Engineer: A binder has to cover exposed hydrophobic side chains while accommodating the polar and charged groups around them. That is the problem at this site on deoxyribose-phosphate aldolase from a Verrucomicrobiota bacterium. The binder is a nanobody, and numbering runs sequentially along each chain, without an antibody scheme.

Target sequence: MPYTPEAPLGSYIDHTNLRPNATAGDIEKLCTEAIEHQLFAVCLNGCWVQHAWNHLADTDISIATVVGFPLGASDSDSKRYETEVAVDNGANEIDMVMNLGGFIEGDHRYIVREIRDIIEGARRWAGESIIETGYFSDEQIVTA

Starting nanobody: EVQLVESGGGLVQAGGSLRLSCVASGITRRSILMAWYRQPPGNERDWVATILNGLTNAADSVKGRFTVSRDNAKNTLYLQMNSLEPEDTATYYCWDLYYDIWGQGTLVTVSS

Folding the sequences together gives this model.
């Protein structure tokens, strides 16, 4: 079994669908169950973030998604872009899979830069969405 | 507001041990990455050790001698420093990547 970090995902186990074969119906069921049981969050792949948002936007339920999942070995700029798209589509939380090889080799600067880029991408909406007083409500300022 | 407060520094003889603590307060989200840095007198701040979701790593110069750990229940980061050498003399700082904040530092002096 390849090494795969699973630690932060434990808090979402009952409300997570990260299967590559998940369908819209599976996601709708996940969201319906989260509403029914008043859960804190759902966790799903990035392609389902917008779909989940359509079901959960009027609720207090957070939408978490993964970035660089499952291997963590994609380019750090790709992970940043993935994050920005997810936030734009309604994600409230980003669970990035780190570059394990870089961490093992002690490339501390690379690992810190990668995580910082994800944090900045997750806050892009609040920091990059030039808040023009005449065009946006406070509800359009969404940050983690 | 989030604050980091280091403690545990002091004077120790070469070969000795110290355990540094960094207590975090005001945290609303679990820190993903925390690290220890040190600033030797007259020098730049250098990375010492990192904890990331339970995984740890340390700079080559301290690997095997220094161990970073975290007690999430107490919101406390630790640095266990063994086999201290005079070159380990520095002010040690705790850092949280998510909040981008530093503690005030705790001085460690290793005498020969």
């Amino acid at each position: 079994m390849p090494y795969t970090p699973e630690a932060p995902l434990g808090s979402y186990i009952d409300h997570t669908n990260l299967r590559p074969n998940a369908t819209a119906g599976d996601i709708e069921k996940l969201c319906t169950e989260a509403i029914e049981h008043q859960l804190f969050a759902v966790c799903l792949n990035g392609c389902w973030v917008q779909h989940a948002w359509n079901h959960l936007a009027d609720t207090d339920i957070s939408i978490a998604t993964v970035v660089g999942f499952p291997l963590g070995a994609s380019d750090s700029d790709s992970k940043r872009y993935e994050t920005e798209v997810a936030v734009d589509n309604g994600a409230n939380e980003i669970d990035m899979v780190m570059n394990l090889g870089g961490f093992i080799e002690g490339d501390h600067r690379y690992i810190v830069r990668e995580i910082r880029d994800i944090i900045e991408g997750a806050r892009r909406w609040a920091g990059e969405s030039i808040i023009e007083t005449g065009y946006f409500s406070d509800e359009q300022i969404v940050t983690a | 507001e989030v604050q980091l407060v280091e403690s545990g520094g002091g004077l120790v003889q070469a070969g000795g041990s110290l355990r540094l603590s960094c207590v975090a307060s005001g945290i609303t989200r679990r820190s993903i990455l925390m690290a220890w840095y040190r600033q030797p007198p007259g020098n730049e701040r250098d990375w010492v050790a990192t904890i990331l979701n339970g995984l740890t790593n340390a700079a080559d110069s301290v690997k095997g001698r220094f161990t970073v750990s975290r007690d999430n229940a107490k919101n406390t980061l630790y640095l266990q420093m063994n086999s201290l050498e005079p070159e380990d003399t520095a002010t040690y700082y705790c850092w949280d990547l998510y909040y981008d904040i530093w503690g005030q530092g705790t001085l460690v002096t290793v005498s020969s």

Where does the nanobody sit?

Analyst: All structures and outcomes here are computed, with no experimental confirmation. The binder's framework residues Tyr37 and Trp47 join Thr50 of CDR2 in hydrogen bonding to target His108. Also in CDR2, Leu52 and Leu55 cover target Met98 and Phe103, while Asn57 bonds to the Phe103 backbone. In CDR3, Trp95, Leu97 and Tyr98 lie along the helical target residues Val112, Ile115, Ile119 and Arg123.

Engineer: Each variant builds on the running best, initially this design. Which way does binding move with Thr56Asn?

Analyst: Predicted binding shows no real change, so the starting design stays. Either side chain at this CDR2 position only grazes target Phe103. Binder Arg29 gains a hydrogen bond to the backbone of target Ile131, without evident benefit.

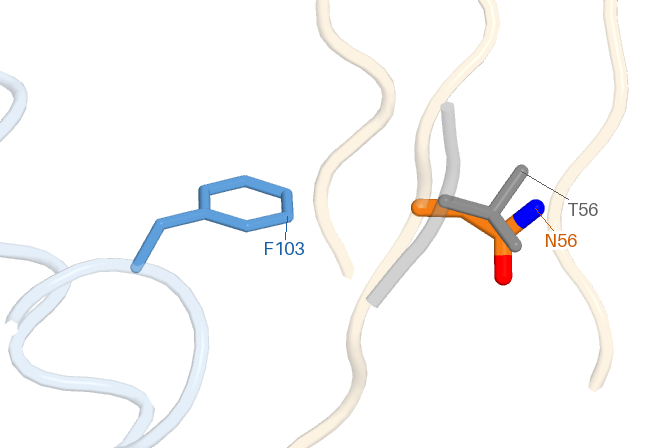
Thr56Asn is shown near target Phe103, with the old side chain gray, the new one orange and target residues blue. The close-ups each come from a single predicted structure, whose polar contacts are dashed; the text follows the consensus of the predictions, so the two can differ.

Engineer: Can I order Asp100Glu without worrying about losing binding?

Analyst: Yes, binding is predicted to improve, and this becomes the running best. In CDR3, Asp100 hardly reaches target Arg116, whereas Glu100 forms a salt bridge with it. The extra methylene probably brings the same negative charge within range. Binder Arg29 also gains packing against target Ile130.

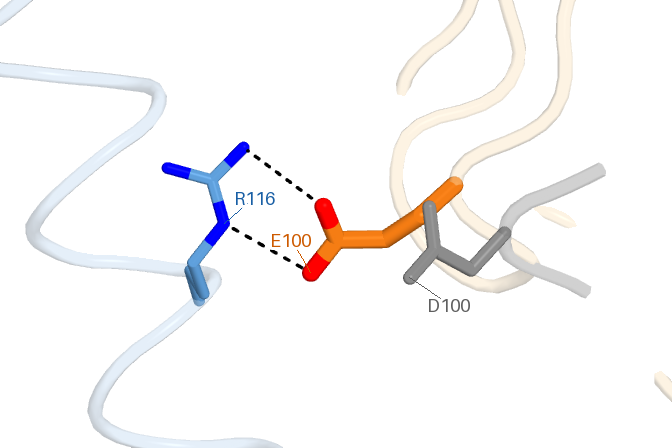
Asp100Glu is shown with target Arg116.

Engineer: How would you categorise Leu33Glu with Trp95Leu?

Analyst: Affinity-neutral in the prediction, so neither is kept. In CDR1, Glu33 retains leucine's contact with target Val112 and adds packing and a hydrogen bond to target Tyr135. Binder position 95 leaves Val112 and only brushes target Arg109. The pose shifts: binder Tyr98 gains contacts with target Val112 and Arg116, but binder Tyr37 loses its bond to target His108, and CDR1 loses packing on target Ile130 and Thr133. The gains and losses may cancel.

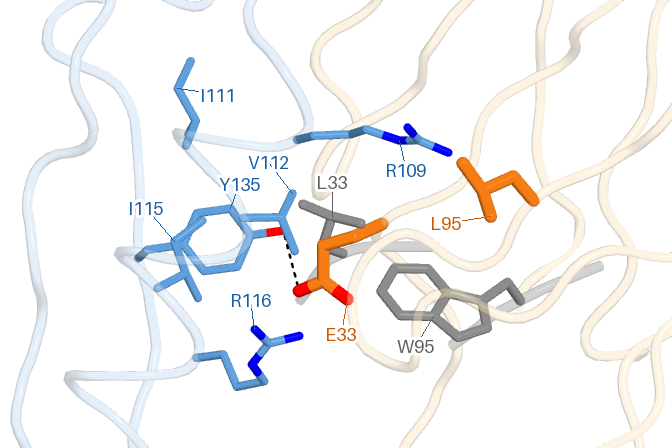
Leu33Glu and Trp95Leu are shown with target Arg109, Val112 and Tyr135.

Engineer: What happens to predicted affinity with Leu55Asn?

Analyst: It falls, and leucine stays. In the running best, Leu55 rests against target Thr4, Met98 and Phe103. The variant cannot be placed reliably, so its contacts are unknown, but a polar amide plausibly makes a poor cover for methionine and an aromatic ring.

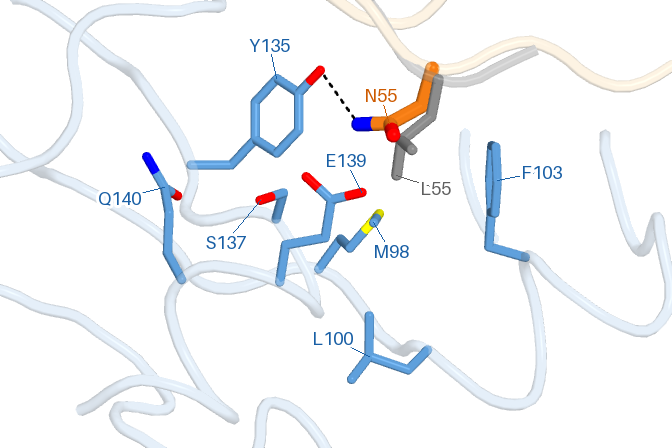
Leu55Asn is shown with target Met98, Leu100 and Phe103.

Engineer: In which direction do Gly54Leu and Leu55Trp together take binding?

Analyst: Downward: predicted binding deteriorates, and the pair is dropped. In CDR2, Gly54 skims target Thr4, while Leu54 finds no consistent partner. Trp55 still meets target Met98 and Phe103 but loses Thr4, and binder Asn57 loses its bond to the backbone of target Ile104. This variant alone cannot separate the two substitutions.

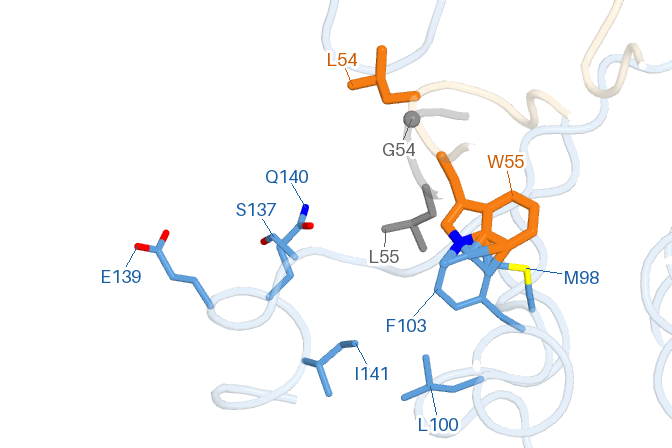
Gly54Leu and Leu55Trp are shown with target Met98, Leu100 and Phe103.

Engineer: Could I order Leu55Arg and expect to keep binding?

Analyst: No, predicted binding drops sharply, so the running best stands. Leucine's packing on target Thr4, Met98 and Phe103 gives way to an uncertain pose. Burying a charged group against this largely nonpolar patch is probably costly.

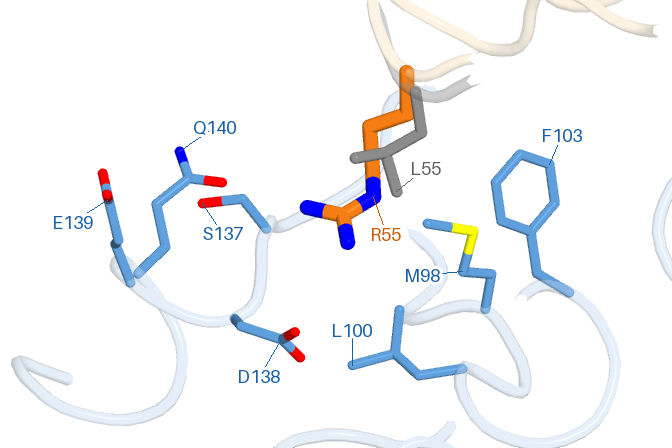
Leu55Arg is shown with target Met98, Phe103 and Asp138.

Engineer: Is Glu100Arg affinity-enhancing, affinity-reducing or affinity-neutral?

Analyst: Strongly affinity-reducing, as modelled, so glutamate stays. The substitution removes the acid that pairs with target Arg116, and no dependable pose emerges. The likely reason is that attraction turns into repulsion between positive charges.

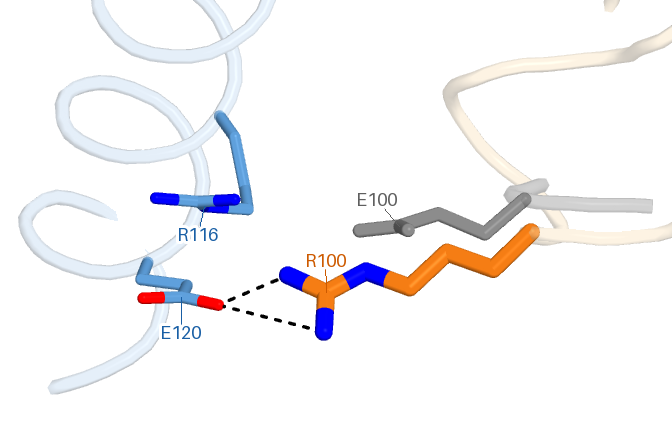
Glu100Arg is shown with target Arg116 and Glu120.

Engineer: Describe the change in predicted affinity from Leu55Trp alone.

Analyst: Predicted affinity falls, and Leu55 remains. Tryptophan keeps target Met98 and Phe103 and trades target Thr4 for Leu100 as the pose shifts. It is therefore unfavorable even without Gly54Leu. Hydrophobic character seems insufficient here, perhaps because the broad, rigid indole fits less well than leucine.

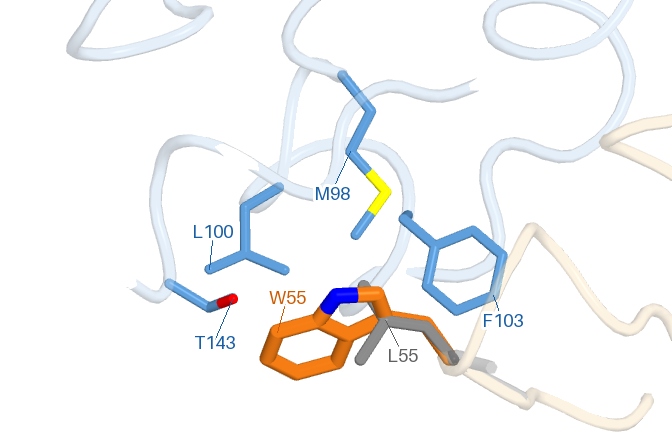
Leu55Trp is shown with target Met98, Leu100 and Phe103, with the old binder laid onto the new pose.

Engineer: Which way does binding go with Leu55His?

Analyst: Steeply downward in the prediction, leaving the running best unchanged. There is no trustworthy pose to compare with leucine's packing on target Met98 and Phe103. Histidine is flat and fairly polar, and together with asparagine, arginine and tryptophan, it suggests that this spot prefers a medium-sized aliphatic side chain.

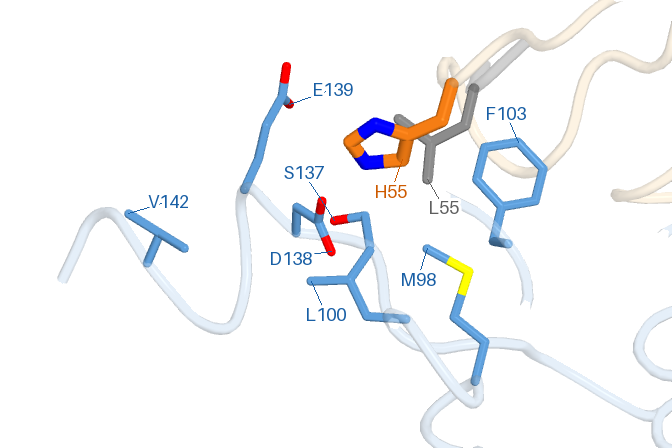
Leu55His is shown with target Met98, Leu100 and Phe103.

Engineer: Can I order Leu33Arg without sacrificing binding?

Analyst: No, binding is expected to drop greatly, and Leu33 is retained. Leucine sits against target Val112, while the arginine variant has no reliable placement. Glutamate is tolerated here alongside Trp95Leu, so charge as such may not be the obstacle. Arginine's length, or its positive charge near a helix bearing target Arg116, could be.

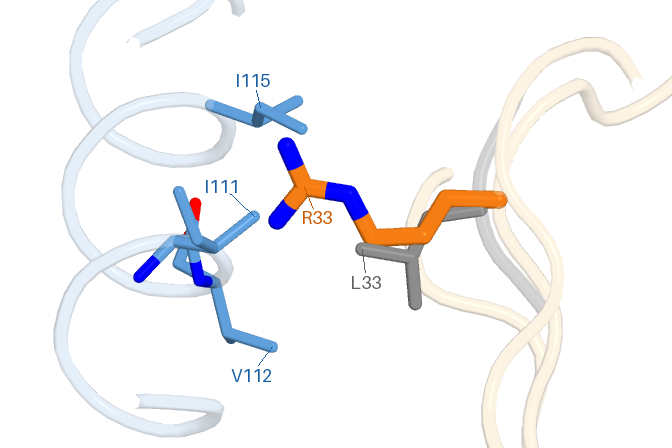
Leu33Arg is shown with target Ile111, Val112 and Ile115, with the variant laid onto the earlier design's pose.

Engineer: Which category does Asn57Ser belong in?

Analyst: Affinity-enhancing, by prediction, and it joins Glu100 in the running best. Asn57 hydrogen bonds to the backbone of target Phe103 and Ile104. Serine gives up the Ile104 bond but keeps the bond and packing at Phe103. Elsewhere, binder Ile32, Tyr37 and Trp47 gain packing on target Ile119, His108 and Gly106, respectively. The smaller side chain may let the surrounding surfaces settle closer, outweighing the lost bond.

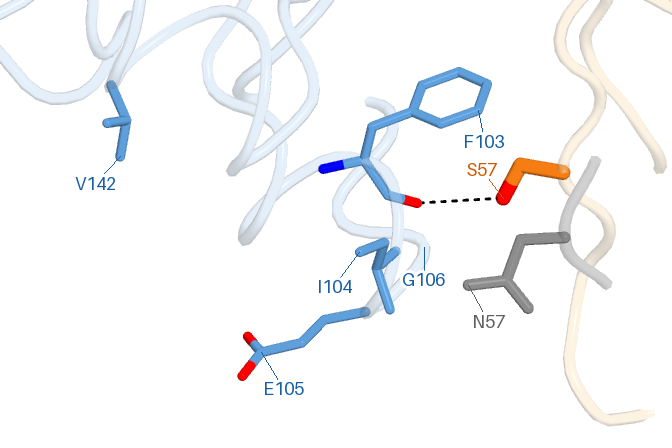
Asn57Ser is shown with target Phe103, Ile104 and Gly106.

Engineer: How does predicted affinity respond to Ile32Val with Leu52Val?

Analyst: It rises, and both enter the running best. In CDR1, Ile32 contacts target Ile115, Ile119, Ile131 and Thr133, whereas Val32 lies against target Tyr135 in a shifted pose. In CDR2, Val52 keeps target Met98 and Phe103 but lets go of Ile115 and Thr133. Binder Leu55 also loses a contact with target Tyr135. These mostly reduced contacts do not explain the gain, and neither substitution can be credited alone.

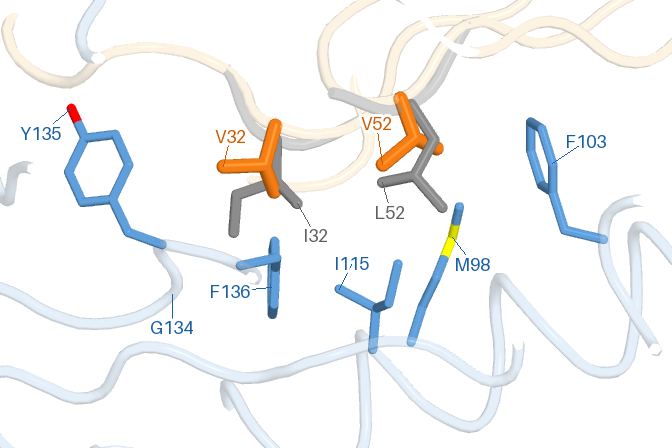
Ile32Val and Leu52Val are shown with target Met98, Phe103, Ile115 and Tyr135, with the old binder laid onto the new pose.

Engineer: What is the direction of any change for Leu33Met with Glu100Tyr?

Analyst: Downward by a large margin in computed binding, so neither is adopted. The pose shifts, and Met33 adds target Ile111 to leucine's contacts with Val112 and Ile115. Tyr100 only brushes target Arg116, where glutamate makes a salt bridge. Losing that bridge is a plausible cause, consistent with Glu100Arg, but methionine may contribute.

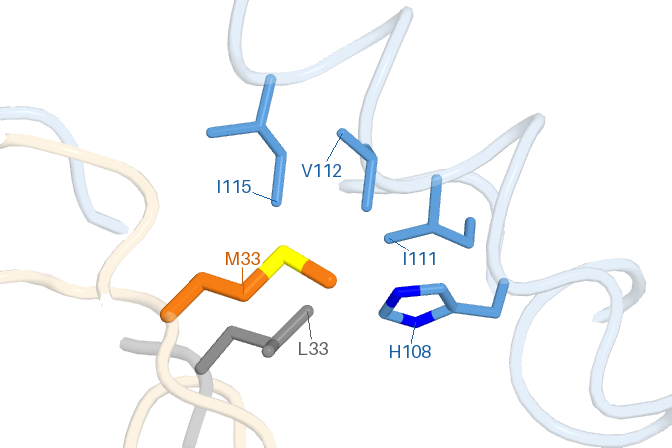
Leu33Met is shown with target His108, Ile111, Val112 and Ile115.

Engineer: Can I order Arg30Glu with Thr56Ser and keep binding?

Analyst: Yes, binding is predicted to hold steady, though the pair is not carried forward. As the pose shifts, position 30 in CDR1 exchanges glancing contact with target Tyr3 and Thr4 for an equally faint one with Glu132. Binder position 56 still just grazes target Phe103. Both appear peripheral, which may be why even a charge reversal is tolerated.

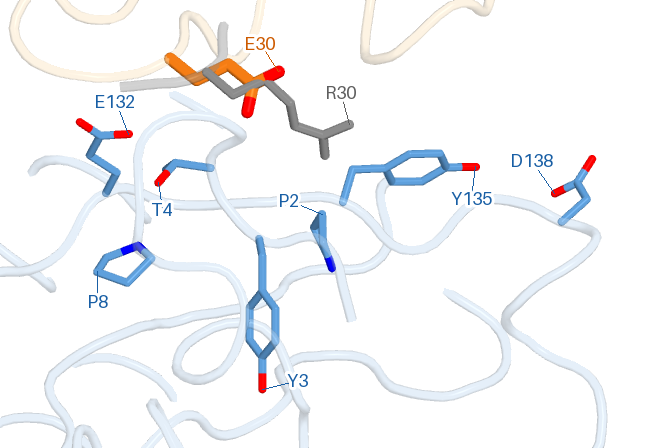
Arg30Glu is shown with target Tyr3, Thr4 and Glu132.

Engineer: How would you classify Arg30Trp?

Analyst: Affinity-neutral, as computed, so the running best stands. Arginine scarcely meets target Tyr3 and Thr4, and tryptophan makes no lasting contact. A large hydrophobic group presumably adds little without a surface to cover.

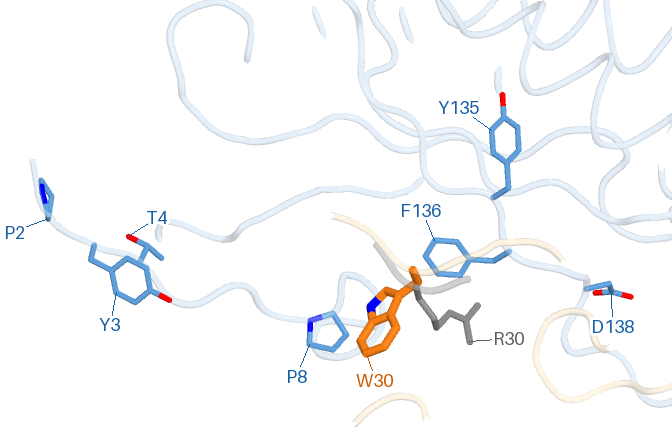
Arg30Trp is shown with target Tyr3, Thr4 and Tyr135.

Engineer: Describe what Ile27Val with Trp95Phe does to predicted affinity.

Analyst: It falls sharply, and both are discarded. Ile27 in CDR1 only skims target Glu6, while Trp95 rests on target Val112. The variant's pose is too uncertain to interpret. The smaller ring at 95 is a tempting explanation, but leucine there is tolerated alongside Leu33Glu, so the cause remains unresolved.

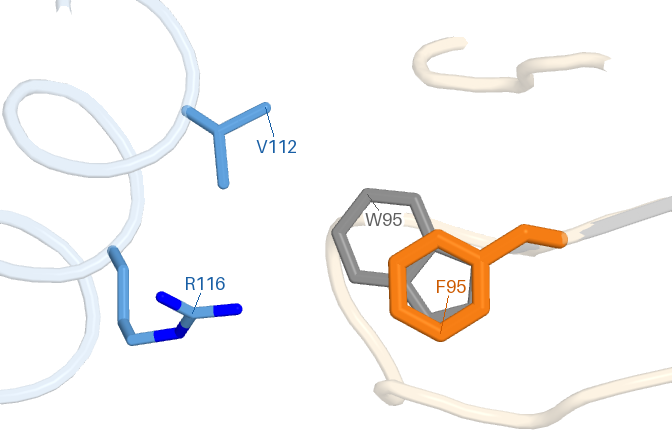
Trp95Phe is shown with target Val112 and Arg116, with the variant laid onto the earlier design's pose.

Engineer: Which way does binding move with Thr28Val and Arg29Leu?

Analyst: Predicted binding stays about level, and the running best is unchanged. Position 28 in CDR1 has no stable target contact either way. Leu29 gives up arginine's packing and salt bridge with target Glu132, but the pose shifts and the backbones of binder Ser31 and Val32 gain hydrogen bonds to target Thr133. These may compensate.

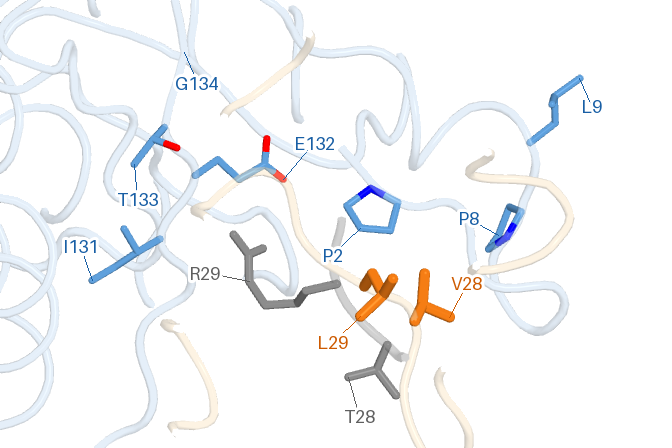
Thr28Val and Arg29Leu are shown with target Ile131, Glu132 and Thr133.

Engineer: Which design is best overall?

Analyst: The one carrying Ile32Val, Leu52Val, Asn57Ser and Asp100Glu. Its predicted binding is far better than the starting design's, and its interface is modelled with confidence.

Final sequence: EVQLVESGGGLVQAGGSLRLSCVASGITRRSVLMAWYRQPPGNERDWVATIVNGLTSAADSVKGRFTVSRDNAKNTLYLQMNSLEPEDTATYYCWDLYYEIWGQGTLVTVSS

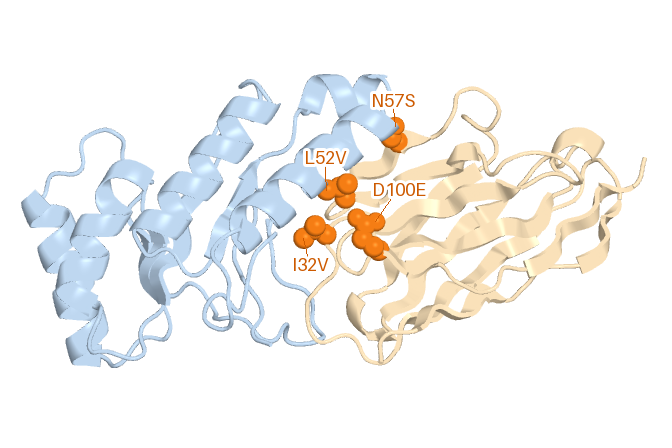
The whole final complex is shown with the target pale blue, the binder pale orange and the side chains that differ from the start as orange spheres.

Engineer: What does this target want from a binder?

Analyst: The predictions favor compact aliphatic side chains over target Met98 and Phe103: leucine at binder position 55, and valine at 52 when paired with Val32, which meets target Tyr135. They also favor a small hydrogen-bonding serine at 57 for the Phe103 backbone, and glutamate at 100, long enough to reach target Arg116.

Binder Leu33, Trp95, Leu97 and Tyr98 cover the helical surface from target Val112 to Arg123. Binder Tyr37, Trp47 and Thr50 supply hydrogen bonds around target His108, though no variant tests alternatives to those three. Binder positions 28, 29, 30 and 56 tolerate the substitutions tried, without gain.

The predictions disfavor polar, charged or bulky aromatic residues at 55, arginine at 33 or 100, and the pairs Leu33Met with Glu100Tyr and Ile27Val with Trp95Phe. At this site, they reward small adjustments of side-chain size that preserve the existing chemistry.